# Designing a minibinder for a bacterial acyl-CoA thioesterase

Target, a bacterial acyl-CoA thioesterase: MTEMVLPNDANIHGSVLGGRVMHLVDICGAIAANRHSGSGVVTAAVDEIEFLHPVPVGHLLLLRGSVNFASRTSMEVGVKVWSENPRTGERLHTSSAYLTFVAVDREGNPVPVPPALAETEDERRRYAGAEERRALRLRNREQKKARRAAAEKGRR

Starting binder: GDVPIFAVLITVDDKDSDKDEKYYVLELYKDEETDEYYTETKEMTEEEYEKEYEKVKEELIKLN

Structure prediction before any mutation:
């Protein structure tokens, strides 16, 4: 896929391209994961992304990243994106994303991460949601493996 | 030096910090020699972040 980069970072409809927003989301998520783990991180999955509204050209972009869940070497980070009209101060929640990162050493090997402590009601809710998303991702991977194995047997 | 084309304001939750939050600015640049885009991320204090937020607002108003 070829991504077009415009000088004013806009498409023909006067908004920021979705691919650009996705890149910013990944960077924000990596920062959050790096802070939590104390190590380098790599993006392992984009578990869910919602584009609720386009981001108008000329608005501020505000991102917030939170580590929702951690397993032994991986973390789920939730990222929310707002746009703000600089003239009025009006903010609009434009995107949400959930990404999975793996902590790695300088050689690229997975390393353990600290647990994600869910102390507030909101944190417990995000933790539970992340557990459900992870379980679904793992089920989907098992289903894909079964389909590939069946297809390979059918070709033999 | 290079002038950023675009700046994004980032907050991450961080329970190990005094305020449970850390602040960053991500700046988008264009390398005039390669004609390629690159980003730089800078961690900021809360005070620096608030100043950058106001600065970006003013710049956007001037450009638009």
């Amino acid at each position: 896929m070829t991504e077009m980069v415009l000088p004013n970072d806009a498409n023909i409809h006067g908004s920021v391209l979705g691919g650009r927003v996705m890149h910013l989301v990944d960077i924000c998520g990596a920062i959050a994961a790096n802070r939590h783990s104390g190590s380098g991180v790599v993006t392992a999955a984009v578990d869910e992304i919602e584009f609720l509204h386009p981001v108008p050209v000329g608005h501020l972009l505000l991102l917030r990243g939170s580590v929702n869940f951690a397993s032994r070497t991986s973390m789920e980070v939730g990222v929310k994106v707002w746009s703000e009209n600089p003239r009025t101060g009006e903010r609009l929640h434009t995107s949400s994303a959930y990404l999975t990162f793996v902590a790695v050493d300088r050689e690229g090997n997975p390393v353990p991460v600290p647990p994600a402590l869910a102390e507030t009601e909101d944190e417990r809710r995000r933790y539970a949601g992340a557990e459900e998303r992870r379980a679904l991702r793992l089920r989907n991977r098992e289903q894909k493996k079964a389909r590939r194995a069946a297809a390979e047997k059918g070709r033999r | 030096g290079d002038v950023p084309i675009f700046a994004v304001l980032i907050t991450v939750d961080d329970k190990d910090s005094d305020k449970d939050e850390k602040y960053y600015v991500l700046e988008l640049y264009k390398d005039e020699e390669t004609d390629e885009y690159y980003t730089e991320t800078k961690e900021m204090t809360e005070e620096e972040y608030e100043k950058e937020y106001e600065k970006v607002k003013e710049e956007l108003i001037k450009l638009n």

Every structure and binding effect described here is a computational prediction rather than a measurement.

## Round 1

Problem: Evaluate the effect of D13T and K57N on the binder's affinity for the target.

Solution: Predicted affinity falls sharply. Binder D13, on the first strand, forms a salt bridge with target R64 and hydrogen-bonds to G65 and S66, while helix residue K57 lies against target L60 and P86. Threonine cannot replace that charge, and asparagine is shorter than lysine. The mutant has no reliable pose, so the cause is uncertain.

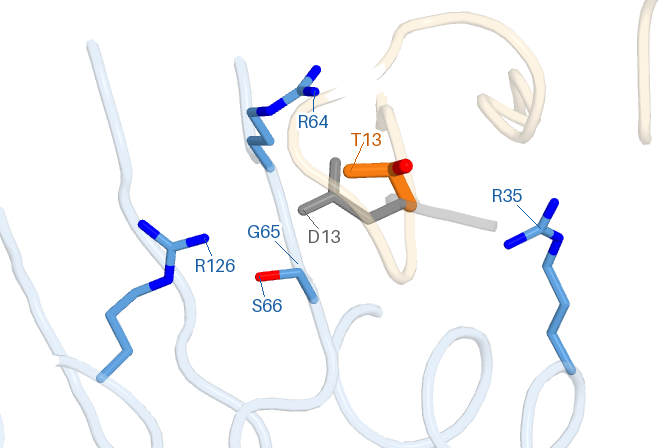
D13T near target R64, G65 and S66, with the old side chain gray, the new one orange and target residues blue. Only one of the repeated predictions is pictured each time, with dashes for its possible hydrogen bonds; only those that persist from model to model count as bonds in the text.

## Round 2

Problem: Assess whether E21Q and Y49M damage binding.

Solution: They do; predicted binding suffers badly. On the binder's second strand, neutral Q21 gives up the salt bridge to target R64 and only grazes it. In the helix, M49 loses tyrosine's faint contact with target L62. The lost charge pair is a plausible cause.

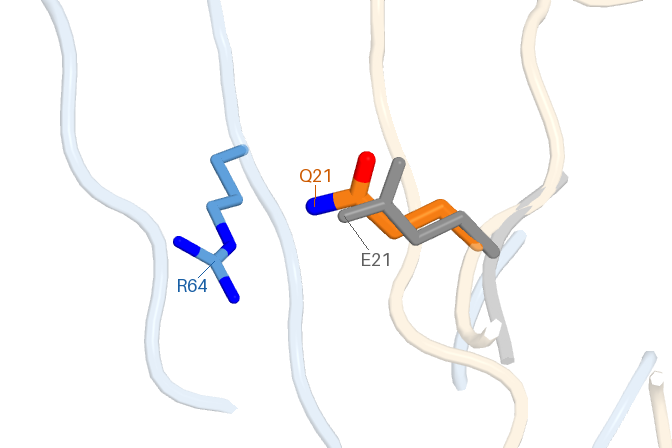
E21Q beside target R64.

## Round 3

Problem: Would V12I and Y53F tighten or loosen the grip on the target?

Solution: Loosen it greatly, the model predicts. Binder I12 touches target I31, A32 and G65, just as valine does. Helix residue F53 adds contact with target L62 but lacks the hydroxyl that hydrogen-bonds to E84, which may be the costly change.

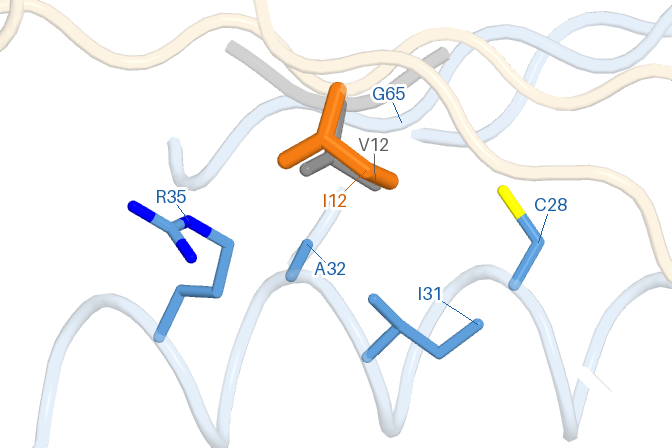
V12I among target I31, A32 and G65.

## Round 4

Problem: What do V8I and K15W do to affinity?

Solution: Computed affinity drops steeply. Binder V8 nestles against target L24 and L61. Loop residue K15 pairs with target E119 and E123 and hydrogen-bonds to the L117 backbone. Tryptophan seems ill suited to this acidic patch, but no dependable pose emerges to show either mutation's role.

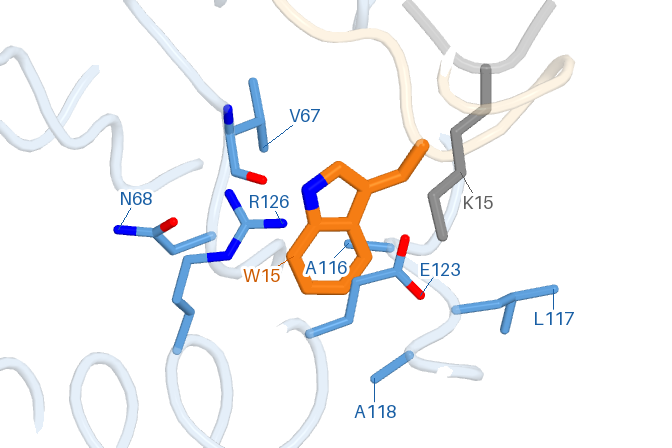
K15W near target L117 and E123.

## Round 5

Problem: Do T11E and D14E harm binding?

Solution: They do, severely, in the prediction. Binder T11 makes backbone hydrogen bonds with target L63 and G65, joining the two proteins strand to strand. E11 loses these, and loop residue E14 loses aspartate's salt bridge to target R35. Glutamate favors strands less than threonine does, which may unsettle the pairing.

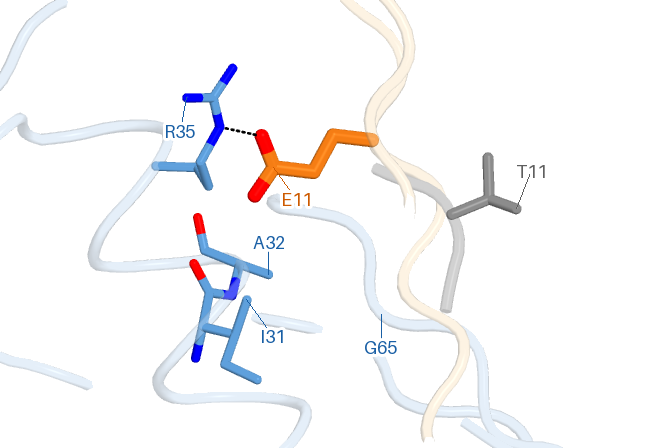
T11E near target R35 and G65, with the old binder laid onto the new pose.

## Round 6

Problem: Would V12I and K22R tighten or loosen the grip?

Solution: Tighten it, by prediction, and this design becomes the incumbent, the best so far. Binder I12 retains target I31, A32 and G65, while second-strand R22 lies against target R35 despite their like charges, as lysine does. The binder's L63 gains contact with target M4, and its D14 loses the bridge to R35. Larger side chains may fit more snugly, but the contacts offer no clear explanation.

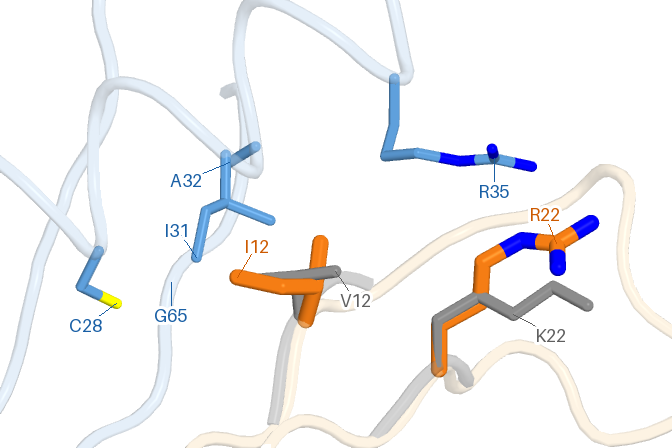
V12I and K22R with target I31, A32, R35 and G65.

## Round 7

Problem: Evaluate the effect of the binder mutations E43Q and L60E on affinity.

Solution: Predicted affinity decreases greatly. Third-strand E43 has no steady contact in the incumbent, and Q43 only brushes target R35. The binder's helix residue E60 keeps leucine's contacts with target M4, G58, L60 and P86 but loses H59. Placing a charge in such nonpolar surroundings is probably costly.

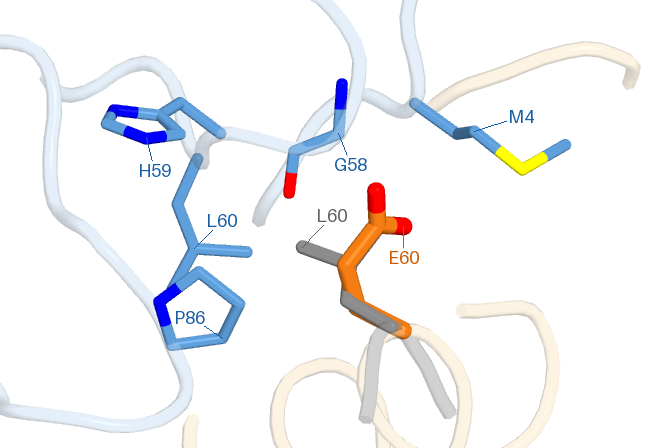
Binder L60E among target M4, G58, H59, L60 and P86.

## Round 8

Problem: Assess whether F6Q and R22K damage binding.

Solution: They do; modelled binding suffers heavily. Early in the binder's first strand, Q6 trades phenylalanine's contact with target M4 for a hydrogen bond to R20. K22 stays against target R35, and binder L63 loses target M4. Either mutation could be responsible.

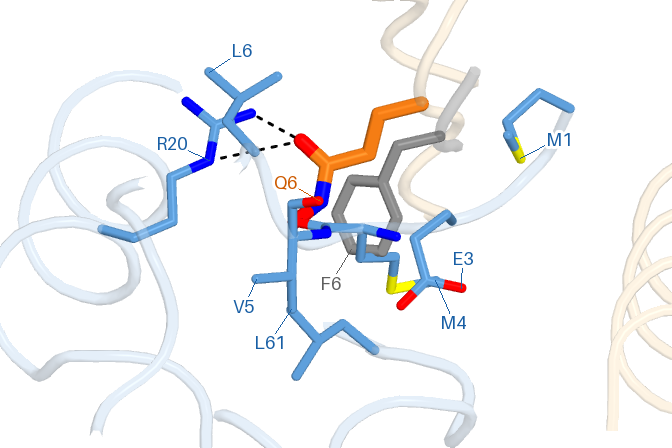
F6Q near target M4, R20 and L61.

## Round 9

Problem: Would T11D and L28M strengthen or weaken the hold?

Solution: Weaken it markedly, the model says. Binder D11 keeps the backbone bonds and forms a salt bridge with target R64, while second-strand M28 turns a faint touch on target R20 into contact with R20 and L24. However, the pose shifts and binder E21 loses its own bridge to R64. An added charge pair may simply displace an existing one.

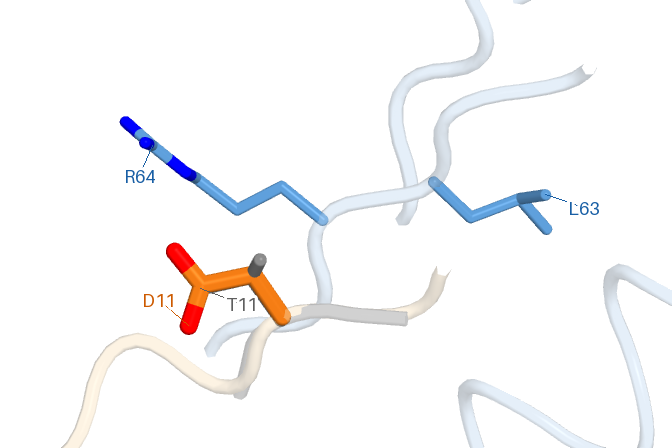
T11D beside target L63 and R64.

## Round 10

Problem: How do I12F and E21R affect affinity?

Solution: Predicted affinity plunges, and no trustworthy pose remains. Phenylalanine may be too bulky for the space binder I12 occupies by target I31, A32 and G65. Arginine at binder position 21 would replace attraction to target R64 with repulsion.

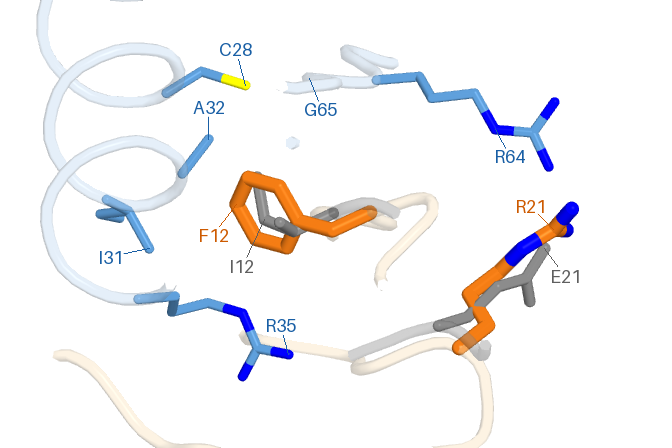
I12F and E21R near target I31, A32, R64 and G65.

## Round 11

Problem: Do F6Q and Y37E impair binding?

Solution: They don't; predicted binding improves, making this the incumbent. Binder Q6 rests against target L61 instead of M4. On the third strand, E37 forms a salt bridge with target R20, where tyrosine has no steady contact, and binder L28 also settles against R20. The new charge pair is a likely contributor. Since F6Q is tolerated here, round 8's loss may owe more to removing R22.

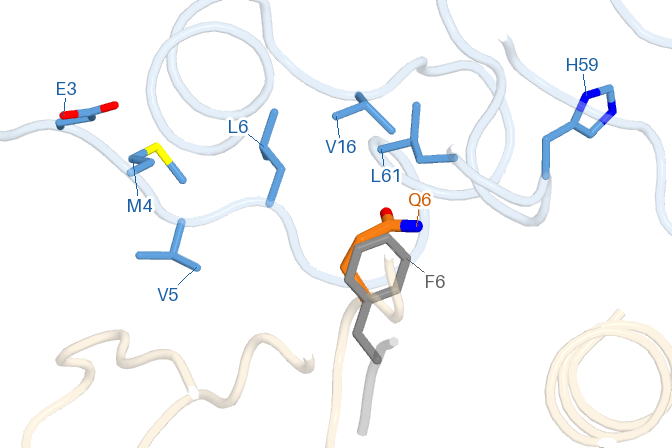
F6Q near target M4 and L61.

## Round 12

Problem: Would L9M and V56T tighten or loosen the grip?

Solution: Neither, by prediction, so the incumbent stays. Binder M9 preserves leucine's backbone bonds to target L61 and L63 and its contact with L62. Helix residue T56, shaped much like valine, still meets target L60.

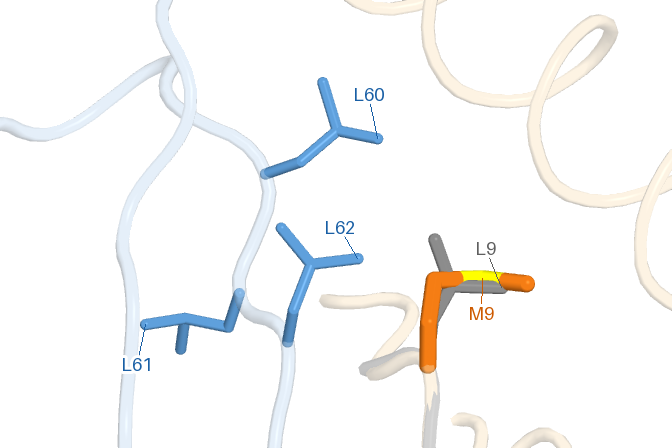
L9M beside target L60, L61 and L62.

## Round 13

Problem: Evaluate the effect of T11V and Y29W on affinity.

Solution: There is no discernible effect on computed affinity, and neither is kept. Binder V11 maintains the backbone bonds and the contact with target R64, suggesting that threonine's hydroxyl is dispensable. Second-strand position 29 makes no steady target contact with either ring.

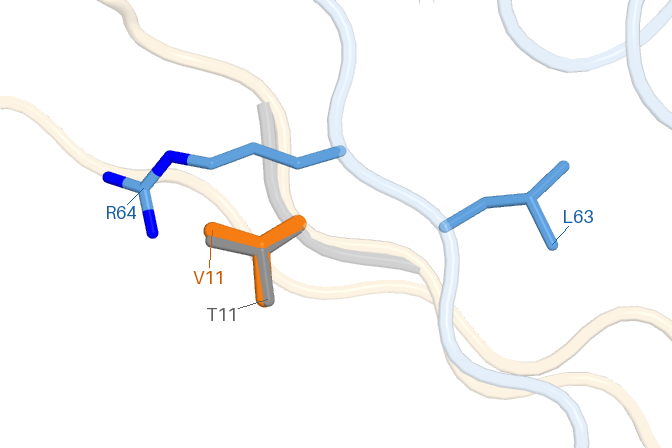
T11V beside target L63 and R64.

## Round 14

Problem: Assess whether T11V and T41V damage binding.

Solution: They don't; predicted binding is stable, and the incumbent stands. Binder V11 again preserves the strand pairing. Third-strand V41 skims target I27 and I31, where threonine skims only I27, apparently too lightly to matter.

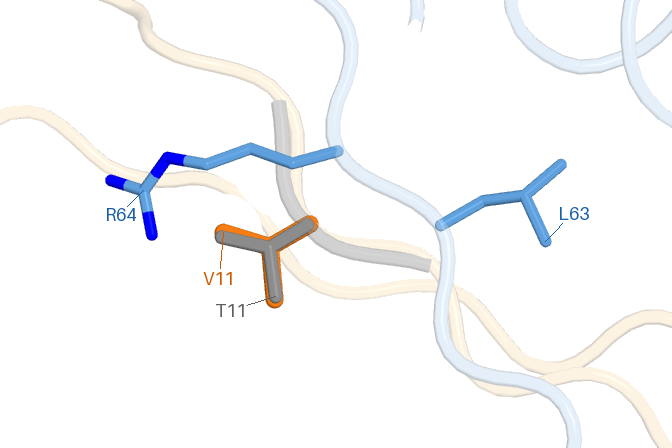
T11V with target L63 and R64.

## Round 15

Problem: Would L28I and V56T strengthen or weaken the hold?

Solution: Probably neither, according to the model, and the incumbent remains. Binder I28 still lies against target R20, and T56 against target L60. Both mutations roughly conserve size, which may be enough here.

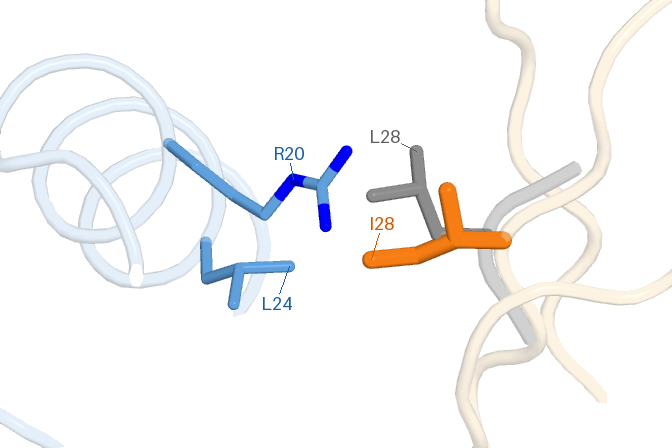
L28I near target R20 and L24.

## Round 16

Problem: What do L9Q and I12L do to affinity?

Solution: Predicted affinity falls a long way. Binder Q9 keeps its backbone bonds but sets a polar group against target L62. Binder L12 loses target I31 and reaches R35 instead, while the binder's helix sheds contacts with target L60, E84 and R87. Both mutations could disturb the nonpolar fit.

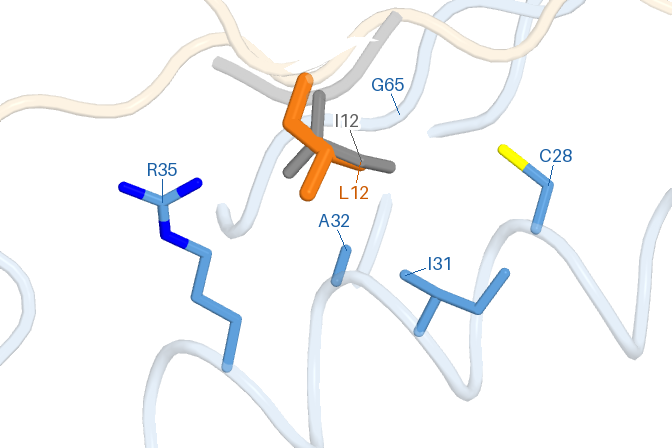
I12L among target I31, A32, R35 and G65.

## Round 17

Problem: Do T11Q and E37Q harm binding?

Solution: They do; computed binding suffers greatly. Binder Q11 retains the backbone bonds but loses contact with target R64. Binder Q37 offers target R20 a hydrogen bond in place of a salt bridge. This fits a role for the charge at 37, though the two effects cannot be separated.

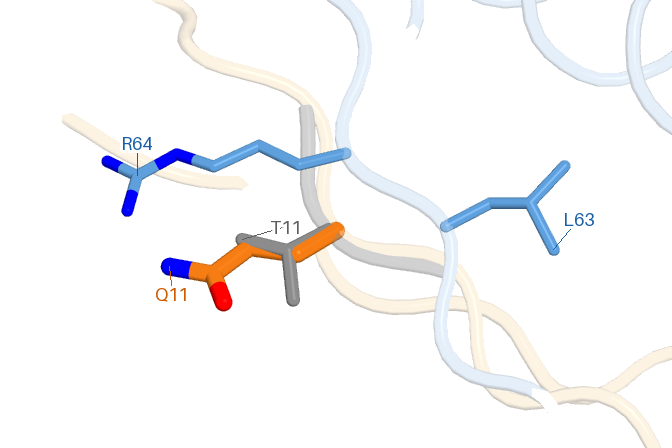
T11Q beside target L63 and R64.

## Round 18

Problem: Would T11N and I12H tighten or loosen the grip?

Solution: Loosen it considerably, the model predicts. Binder N11 loses the backbone bond to target L63, and H12 keeps only A32 of isoleucine's three partners. The pose shifts, and binder D13 loses its backbone bond to target G65. Two polar side chains without branching at the beta carbon probably support this strand poorly.

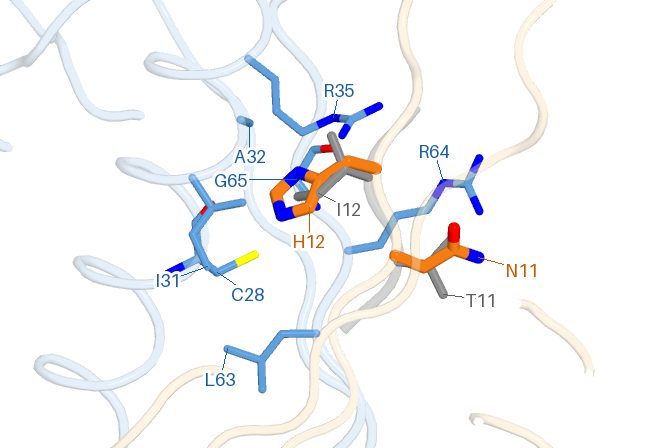
I12H and T11N near target I31, A32, L63 and G65.

## What the target wants

The best design is round 11's, carrying F6Q, V12I, K22R and Y37E, and its predicted binding is far better than the starting binder's: GDVPIQAVLITIDDKDSDKDERYYVLELYKDEETDEEYTETKEMTEEEYEKEYEKVKEELIKLN

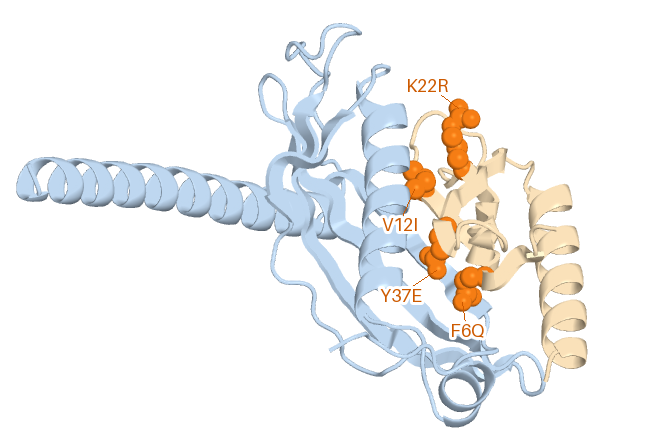
The final complex, with the target pale blue, the binder pale orange and side chains that differ from the start as orange spheres.

Because the mutations come in pairs, these preferences are inferences. The predictions favor a binder strand, positions 9 to 13, paired with target L61, L63 and G65. It suits leucine or methionine at 9, beta-branched threonine or valine at 11, and a compact nonpolar residue at 12, with isoleucine in the best design.

Around that strand, they favor binder D13 and E21 facing target R64, E37 facing R20, and K15 facing E119 and E123. Binder R22 appears useful beside target R35 despite the like charge. On the binder's helix, they favor Y53 with its hydroxyl toward target E84, and leucine at 60 near target P86.

The predictions disfavor neutralizing or reversing those salt bridges, placing acids or amides at binder position 11, putting rings or leucine at 12, and adding a charge at 60.